Side-chain changes in a minibinder against a Mesorhizobium DUF4242 domain-containing protein

An exposed leucine lies on a helix of the DUF4242 domain-containing protein from Mesorhizobium, the target considered here. Around it are a glutamate, a serine and a proline, and alongside runs a strand with backbone groups available for hydrogen bonding. All structures and outcomes below are computed predictions, and none has been tested by experiment.

Target sequence: MSLHVLKLVACADGHEQYIDGERHALLVFINANSLESALSATPAHLATCGWQYAEVRDAKELAVEVSSISDDVLRNAAEAALQDGYAIVAYATPITDASS

Starting design, an 85-residue minibinder: SAKIYVKKGNSKKLKGLSVEELKEVVDELDEEELLSFIRNFLRERLTPNEHRFVLSTYRYFRARGDMSSARRFLKVFVERVMAAQ

Backbone model:
Amino acid sequence: MSLHVLKLVACADGHEQYIDGERHALLVFINANSLESALSATPAHLATCGWQYAEVRDAKELAVEVSSISDDVLRNAAEAALQDGYAIVAYATPITDASS
Amino acid sequence: SAKIYVKKGNSKKLKGLSVEELKEVVDELDEEELLSFIRNFLRERLTPNEHRFVLSTYRYFRARGDMSSARRFLKVFVERVMAAQ
């Protein structure tokens, strides 16, 4: 098991905070046996949390210690993923450029 | 060989294959045949959300020239999806 980080774009659908149909950048931390397993599990995790139509922008195994992450929000999400299996960070500003 | 498996992106030609046989097909198909496999065989077995994600992930790895990861991802995804049926 190791931590993986995915950069995604997805549409809000039933999310408590965001308007349905708006696209947001997501950073997803997943504790998994491989990057491929992390990716395979991602659609179900996102759907549970109100995200649909995800597209991958970047995907990698986390190469640093979680404690070395300087951003508090990102470090807390990485820690939550180690404990709970995954965590999703949504960037609040909607994306309006679907092609980039 | 007339890669029957180029035509294996056709869901009827792949009907009845075991999960392990499908994984072998994923290893044998070239990049365009894999795209056809995703668009034809997998689309019929996935929700629209899952299908869009699989296609995006395949394109991500292909664009980076990382076909080993693309194939491993597809095999893991095939295993999960077929086991859920």
């Amino acid at each position: 098991m190791s931590l993986h980080v995915l950069k995604l774009v997805a549409c809000a659908d039933g999310h408590e905070q965001y308007i349905d149909g708006e696209r947001h950048a997501l950073l997803v931390f997943i504790n998994a046996n491989s990057l491929e397993s992390a990716l395979s599990a991602t659609p179900a995790h996102l759907a549970t949390c109100g995200w649909q139509y995800a597209e991958v922008r970047d995907a990698k195994e986390l190469a640093v210690e979680v404690s070395s992450i300087s951003d508090d929000v990102l470090r807390n999400a990485a820690e939550a993923a180690l404990q709970d299996g995954y965590a999703i960070v949504a960037y609040a500003t909607p994306i309006t450029d679907a092609s980039s | 060989s007339a890669k029957i498996y180029v035509k294996k992106g056709n869901s009827k030609k792949l009907k009845g294959l075991s999960v392990e046989e499908l994984k072998e097909v994923v290893d044998e198909l070239d990049e365009e045949e894999l795209l056809s496999f995703i668009r034809n065989f997998l689309r019929e077995r996935l929700t629209p959300n899952e299908h869009r994600f699989v296609l995006s992930t395949y394109r991500y790895f292909r664009a980076r020239g990382d076909m080993s990861s693309a194939r491993r991802f597809l095999k893991v995804f095939v295993e999960r999806v077929m086991a859920a049926q």

The binder's third helix follows the target's strand and the loop before it, from Gln52 to Ala59, and presents Phe53, Thr57 and Phe61 to target Leu39. Its fourth helix meets target Glu36, Leu39 and Ser40. Each step changes the best design so far, called the reference, and is compared with it.

Step 1 combines p.Glu44Asp with p.Tyr60Phe and scores about level with the starting design, which remains the reference. Binder position 44, in the second helix, makes no steady target contact with either side chain. Binder Phe60 still lies against target Val56, Arg57 and Asp58, but lacks the hydrogen bonds that tyrosine makes to Asp58 and the Ala59 backbone. The hydroxyl therefore seems to add little.

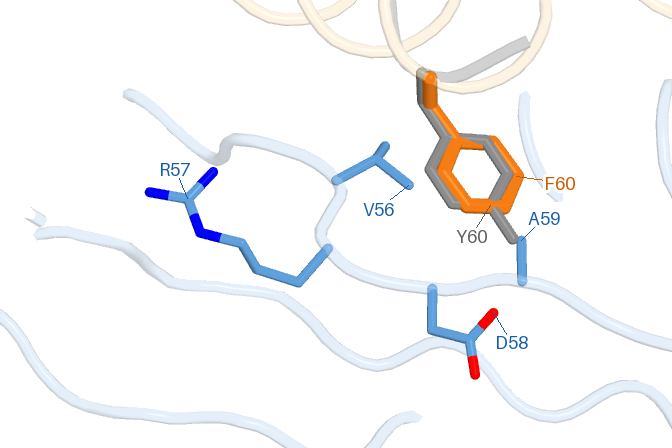
The p.Tyr60Phe change, with the old side chain in gray, the new one in orange and target Val56, Arg57, Asp58 and Ala59 in blue. Only one of the repeated predictions is pictured each time, with dashes for its possible hydrogen bonds; a bond that most other predictions lack is treated as absent in the text.

In step 2, p.Asn49Val and p.Arg52Asp lower the predicted affinity and are dropped. Binder Val49 loses the hydrogen bond to the backbone of target Tyr53. Binder Asp52 only grazes that tyrosine, and the salt bridge to target Glu55 is gone. Placing a short acid near a glutamate is plausibly unfavorable, although either change could account for the loss.

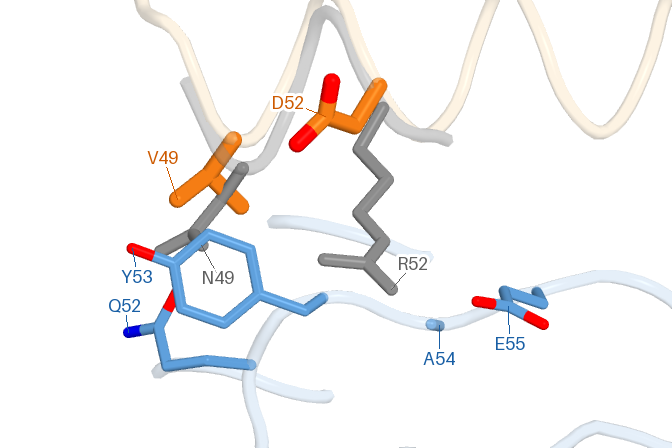
The p.Asn49Val and p.Arg52Asp changes beside target Gln52, Tyr53 and Glu55.

Step 3, p.Phe53Leu alone, scores below the reference. The ring of binder Phe53 spans the gap between Leu39, Thr42 and Pro43 on the target's helix and its Ala54 and Val56 opposite. Leucine retains Pro43, Ala54 and Val56 but no longer reaches Leu39 or Thr42. The smaller side chain probably fills this largely nonpolar space less well, and phenylalanine stays.

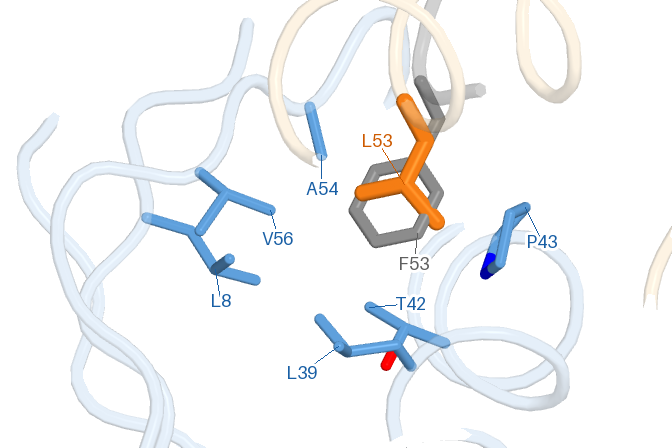
The p.Phe53Leu change among target Leu39, Thr42, Pro43, Ala54 and Val56.

With p.Arg52Tyr in step 4, predicted affinity is higher, and this design becomes the reference. Binder Tyr52 exchanges the salt bridge to target Glu55 for a hydrogen bond and rests along target Tyr53, Ala54 and Glu55. A flat ring may cover this stretch better than a flexible arginine while still offering the glutamate a polar partner. Elsewhere, binder Ser69 gains a hydrogen bond to target Glu36.

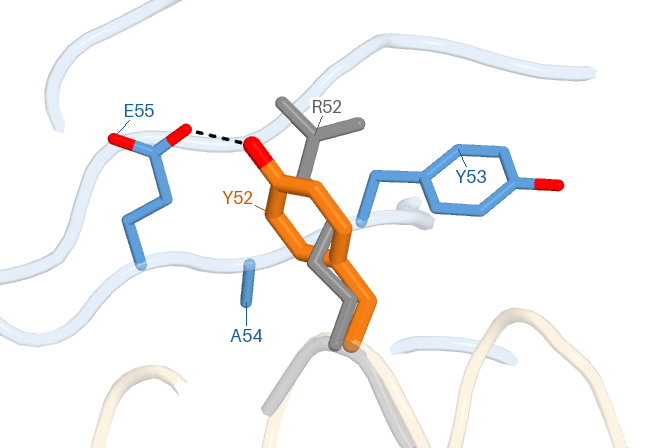
The p.Arg52Tyr change next to target Tyr53, Ala54 and Glu55.

Step 5 introduces p.Ser68Ala, which leaves predicted affinity essentially unchanged and is not kept. Neither residue at this fourth-helix position engages the target steadily. The model loses the bond from binder Ser69 to target Glu36 and the packing of binder Arg80 against target Ser40, which suggests that both are minor.

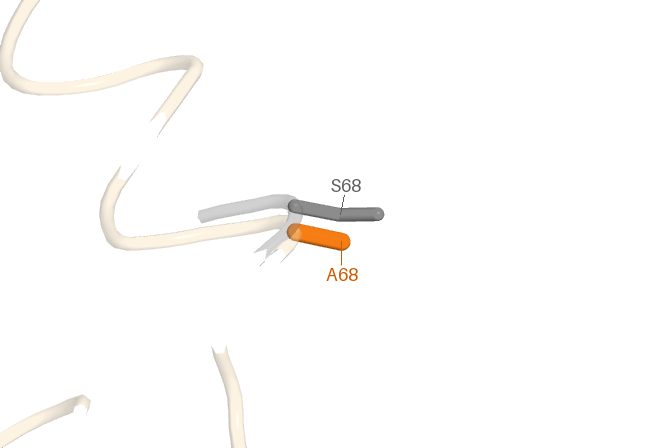
The p.Ser68Ala change, with no target residue near enough to be drawn.

The pair in step 6, p.Asn49Met and p.Phe77His, scores below the reference and is set aside. Binder Met49 stays against target Gln52 but cannot reproduce the amide's hydrogen bond to the Tyr53 backbone. In the fourth helix, His77 contacts target Ser40 and hydrogen bonds to it, as Phe77 does through its backbone. The clearer local loss is at position 49, but the two effects cannot be separated.

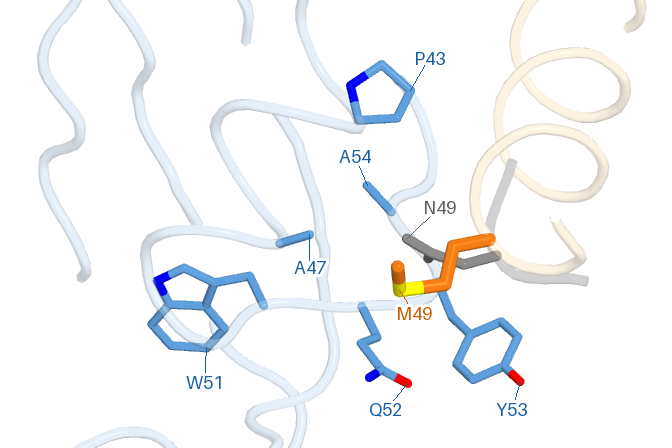
The p.Asn49Met change near target Trp51, Gln52 and Tyr53.

Step 7 makes p.Asn49Glu and p.Tyr52Phe, and predicted affinity is lower, so neither is retained. Binder Glu49 lies against target Gln52 and Tyr53 without the backbone hydrogen bond. Binder Phe52 covers the same residues as tyrosine but has no hydroxyl for target Glu55. Since packing is preserved, the missing polar contacts or the added negative charge are the likely causes.

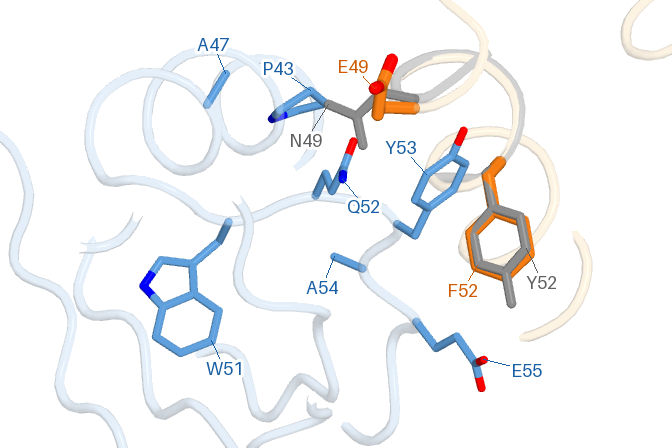
The p.Tyr52Phe and p.Asn49Glu changes with target Gln52, Tyr53, Ala54 and Glu55.

In step 8, p.Phe53Ile scores far below the reference, which stands. Binder Ile53 touches target Thr42, Pro43 and Val56 but gives up Leu39 and Ala54. As with leucine, binder Glu50 comes into contact with target Pro43 without making up the loss. Both aliphatic replacements miss target Leu39, suggesting that this position needs the reach and shape of a ring as well as hydrophobicity.

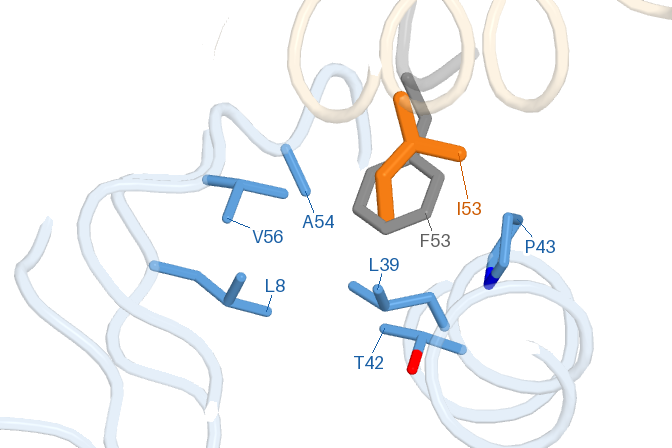
The p.Phe53Ile change among target Leu39, Thr42, Pro43, Ala54 and Val56.

Step 9 places p.Arg72Asn and p.Phe73Asp in the fourth helix, giving a lower predicted affinity, and both are discarded. Binder Asn72 still meets target Glu36 but forms no salt bridge. Binder Asp73 hardly reaches target Glu36 and Leu39, which the phenylalanine covers. Together the changes remove a positive charge, add a negative one and take away nonpolar surface, probably a poor match for a glutamate beside a leucine.

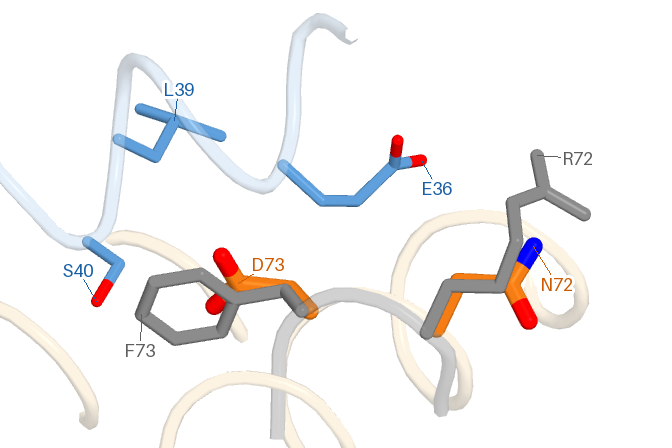
The p.Phe73Asp and p.Arg72Asn changes beside target Glu36, Leu39 and Ser40.

Step 10 joins p.Thr57Val to p.Phe77Glu and scores far above the reference, so both are carried forward. Binder Val57 sits against target Leu39 as threonine does, but with a methyl in place of the hydroxyl, which should suit a leucine neighbor. Binder Glu77 hydrogen bonds to target Ser40 without the former ring's packing, and binder Phe73 now contacts that serine while Arg80 no longer rests on it. These modest shifts do not fully explain so large a gain, and neither change can be credited alone.

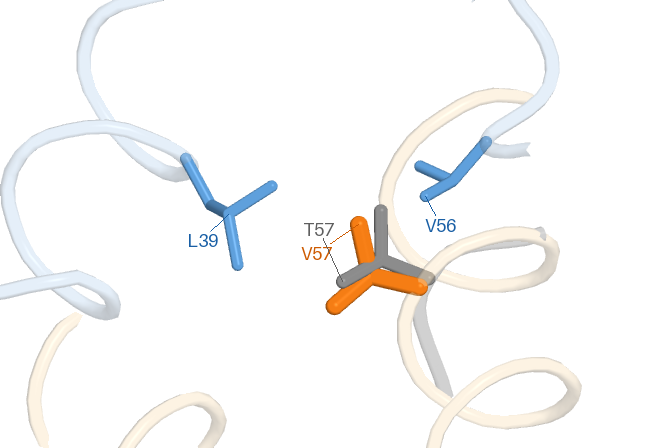
The p.Thr57Val change with target Leu39 and Val56.

After p.Pro48Leu and p.Ser69Thr in step 11, predicted affinity is about that of the new reference, which is retained. Binder Leu48 settles against target Tyr53 and binder Thr69 against target Glu36, where the original residues make only glancing contact. Binder Tyr60 meanwhile loses its packing with target Ala59. Closer contact at these margins appears to bring no net benefit.

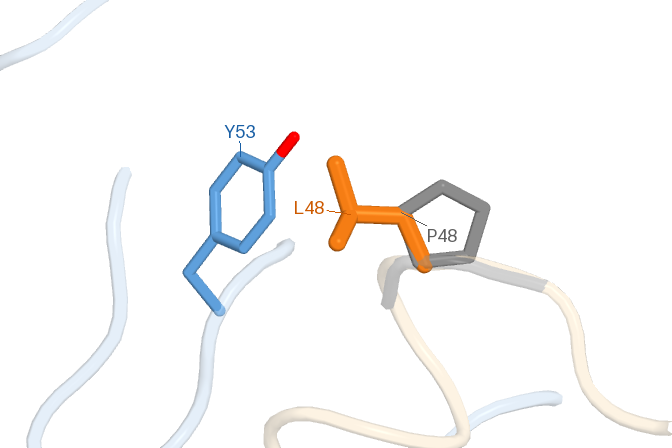
The p.Pro48Leu change next to target Tyr53.

Step 12, p.Asn49Ser with p.Glu77Met, scores on a par with the reference and is not adopted. In this reference binder Asn49 contacts only target Gln52, whereas Ser49 hydrogen bonds to Gln52 and the Tyr53 backbone. Binder Met77 trades the hydrogen bond to target Ser40 for packing. Both changes may be neutral, or a gain at one may offset a loss at the other.

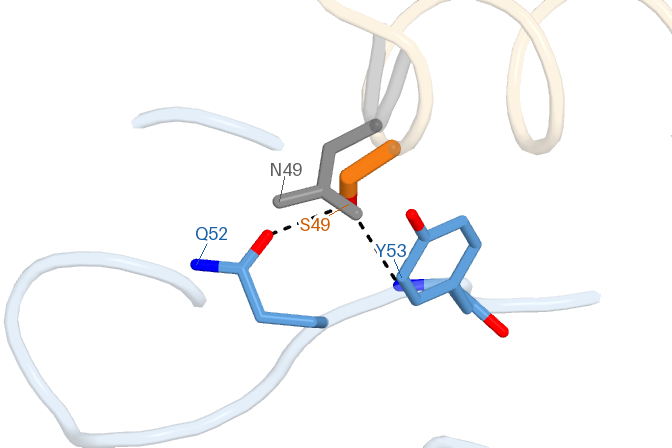
The p.Asn49Ser change beside target Gln52 and Tyr53.

In step 13, p.Tyr60Phe on its own makes no appreciable difference to predicted affinity, and tyrosine stays. The binder's ring still lies along target Val56 through Ala59, while the hydrogen bonds to Asp58 and the Ala59 backbone disappear. This isolates what step 1 suggests. Surface hydrogen bonds compete with water, which may be why the hydroxyl is dispensable.

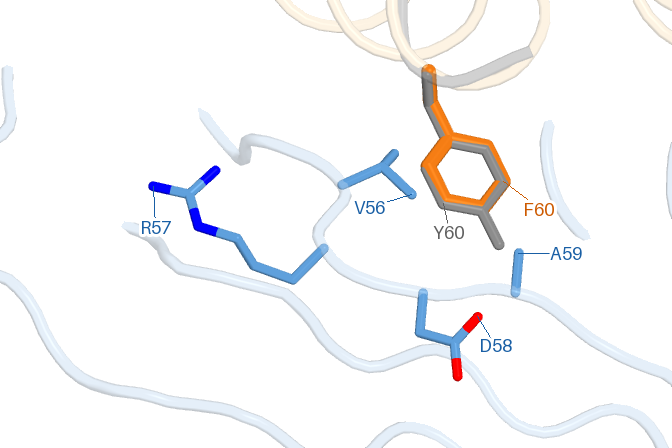
The p.Tyr60Phe change along target Val56, Arg57, Asp58 and Ala59.

Step 14 pairs p.Ala2Lys with p.Tyr60Trp and scores much like the reference, without replacing it. Binder position 2 lies in a loop with no steady target contact. Binder Trp60 covers the same strand segment as tyrosine and hydrogen bonds to the backbone of target Arg57. Nearby, binder Phe53 exchanges target Val56 for Leu8, and binder Phe61 loses target Leu35. A larger ring seems to fit, with some rearrangement and no advantage.

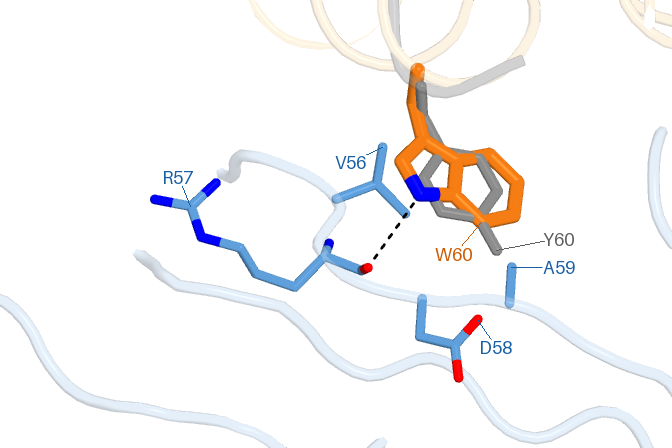
The p.Tyr60Trp change along target Val56, Arg57, Asp58 and Ala59.

With p.Arg72Tyr and p.Val76Thr in step 15, the design scores below the reference and is dropped. Binder Tyr72 keeps contact with target Glu36 but loses the salt bridge, while binder position 76 only skims the target's helix before and after. Loss of the charge pair is the likelier cause and agrees with step 9, although arginine is replaced alongside another residue in both cases.

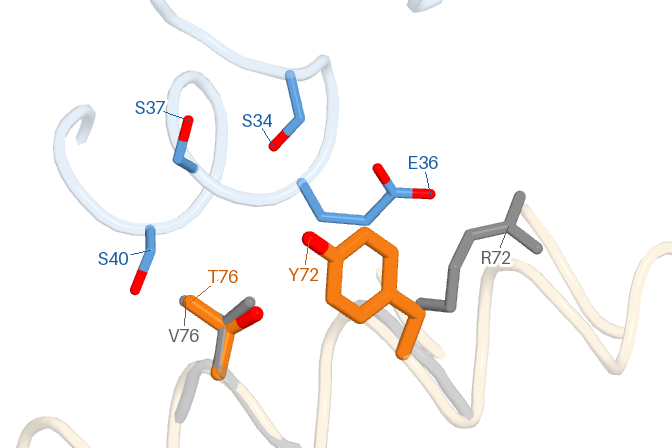
The p.Arg72Tyr and p.Val76Thr changes near target Glu36, Ser37 and Ser40.

Step 16 brings p.Asn49Tyr and p.Val76Ala, for which predicted affinity is lower, and the reference holds. Binder Tyr49 extends beyond target Gln52 to Pro43 and Tyr53 and hydrogen bonds to the Trp51 backbone. Binder Ala76, like valine, scarcely meets the target. The contacts do not explain the decline, though a bulky residue at position 49 may be awkward to accommodate.

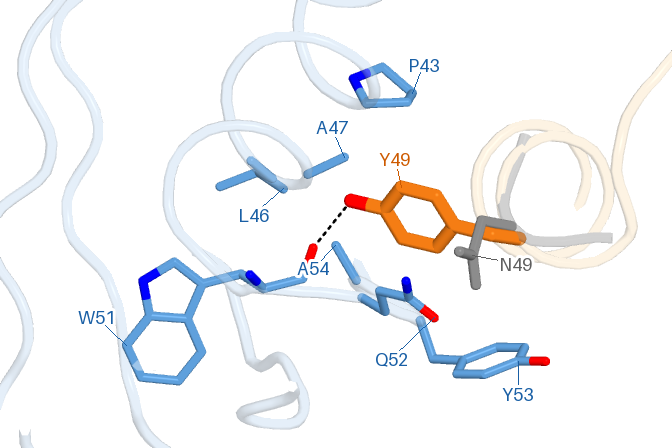
The p.Asn49Tyr change among target Pro43, Trp51, Gln52 and Tyr53.

In step 17, p.Val25Met and p.Tyr60Phe score about even with the reference and are not kept. Binder position 25, in the first helix, has no steady contact with the target in either form. Binder Phe60 again preserves the packing along the target's strand without the tyrosine's hydrogen bonds.

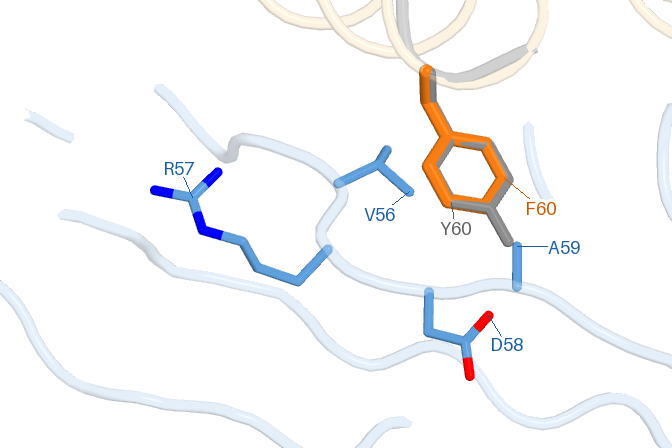
The p.Tyr60Phe change beside target Val56 through Ala59.

Step 18, p.Tyr52His, gives a predicted affinity similar to that of the reference, which is unchanged. Binder His52 loses contact with target Ala54 but still rests against Tyr53 and Glu55 and hydrogen bonds to the glutamate. Histidine and tyrosine each combine a ring with a hydrogen bond donor, which may be what suits this position.

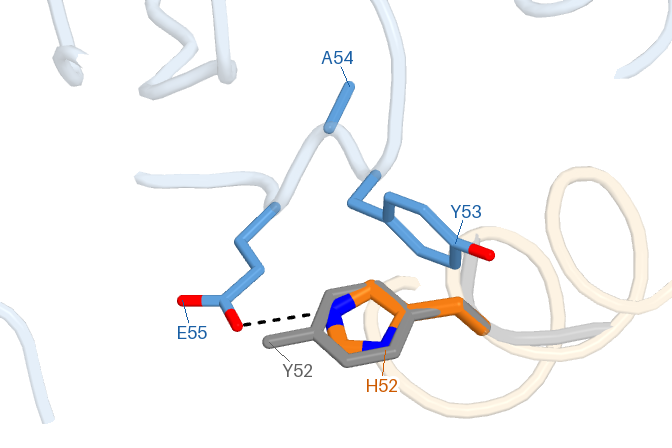
The p.Tyr52His change next to target Tyr53, Ala54 and Glu55.

The best design in the series is that of step 10. It carries p.Arg52Tyr, p.Thr57Val and p.Phe77Glu, scores far above the starting design and has a confidently predicted interface.

Final sequence: SAKIYVKKGNSKKLKGLSVEELKEVVDELDEEELLSFIRNFLRERLTPNEHYFVLSVYRYFRARGDMSSARRFLKVEVERVMAAQ

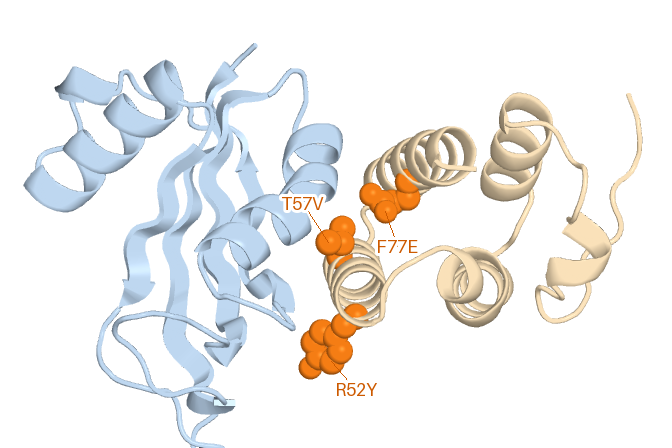
The whole final complex, with the target in pale blue, the binder in pale orange and the side chains that differ from the start as orange spheres.

Against this target, the predictions favor a nonpolar cluster around its Leu39, supplied by binder Phe53, Val57, Phe61 and Phe73. The evidence is clearest for the ring at position 53. Along the target's loop and strand, they favor a ring that can hydrogen bond to Glu55, tyrosine or histidine, at binder position 52, and they accept tyrosine, phenylalanine or tryptophan at position 60. Paired changes point less firmly to a small polar residue at binder position 49 and to arginine at 72, opposite target Glu36. Binder Val57 and Glu77 are favored as a pair, although methionine at 77, facing target Ser40, does about as well when accompanied by binder Ser49.

The predictions disfavor leucine or isoleucine at binder position 53 and, with the caution due to paired changes, aspartate at 52 or 73, loss of the charge at 72, and nonpolar, bulky or acidic residues at 49. Changes away from the interface and extra contacts at its margins bring no evident gain in predicted affinity.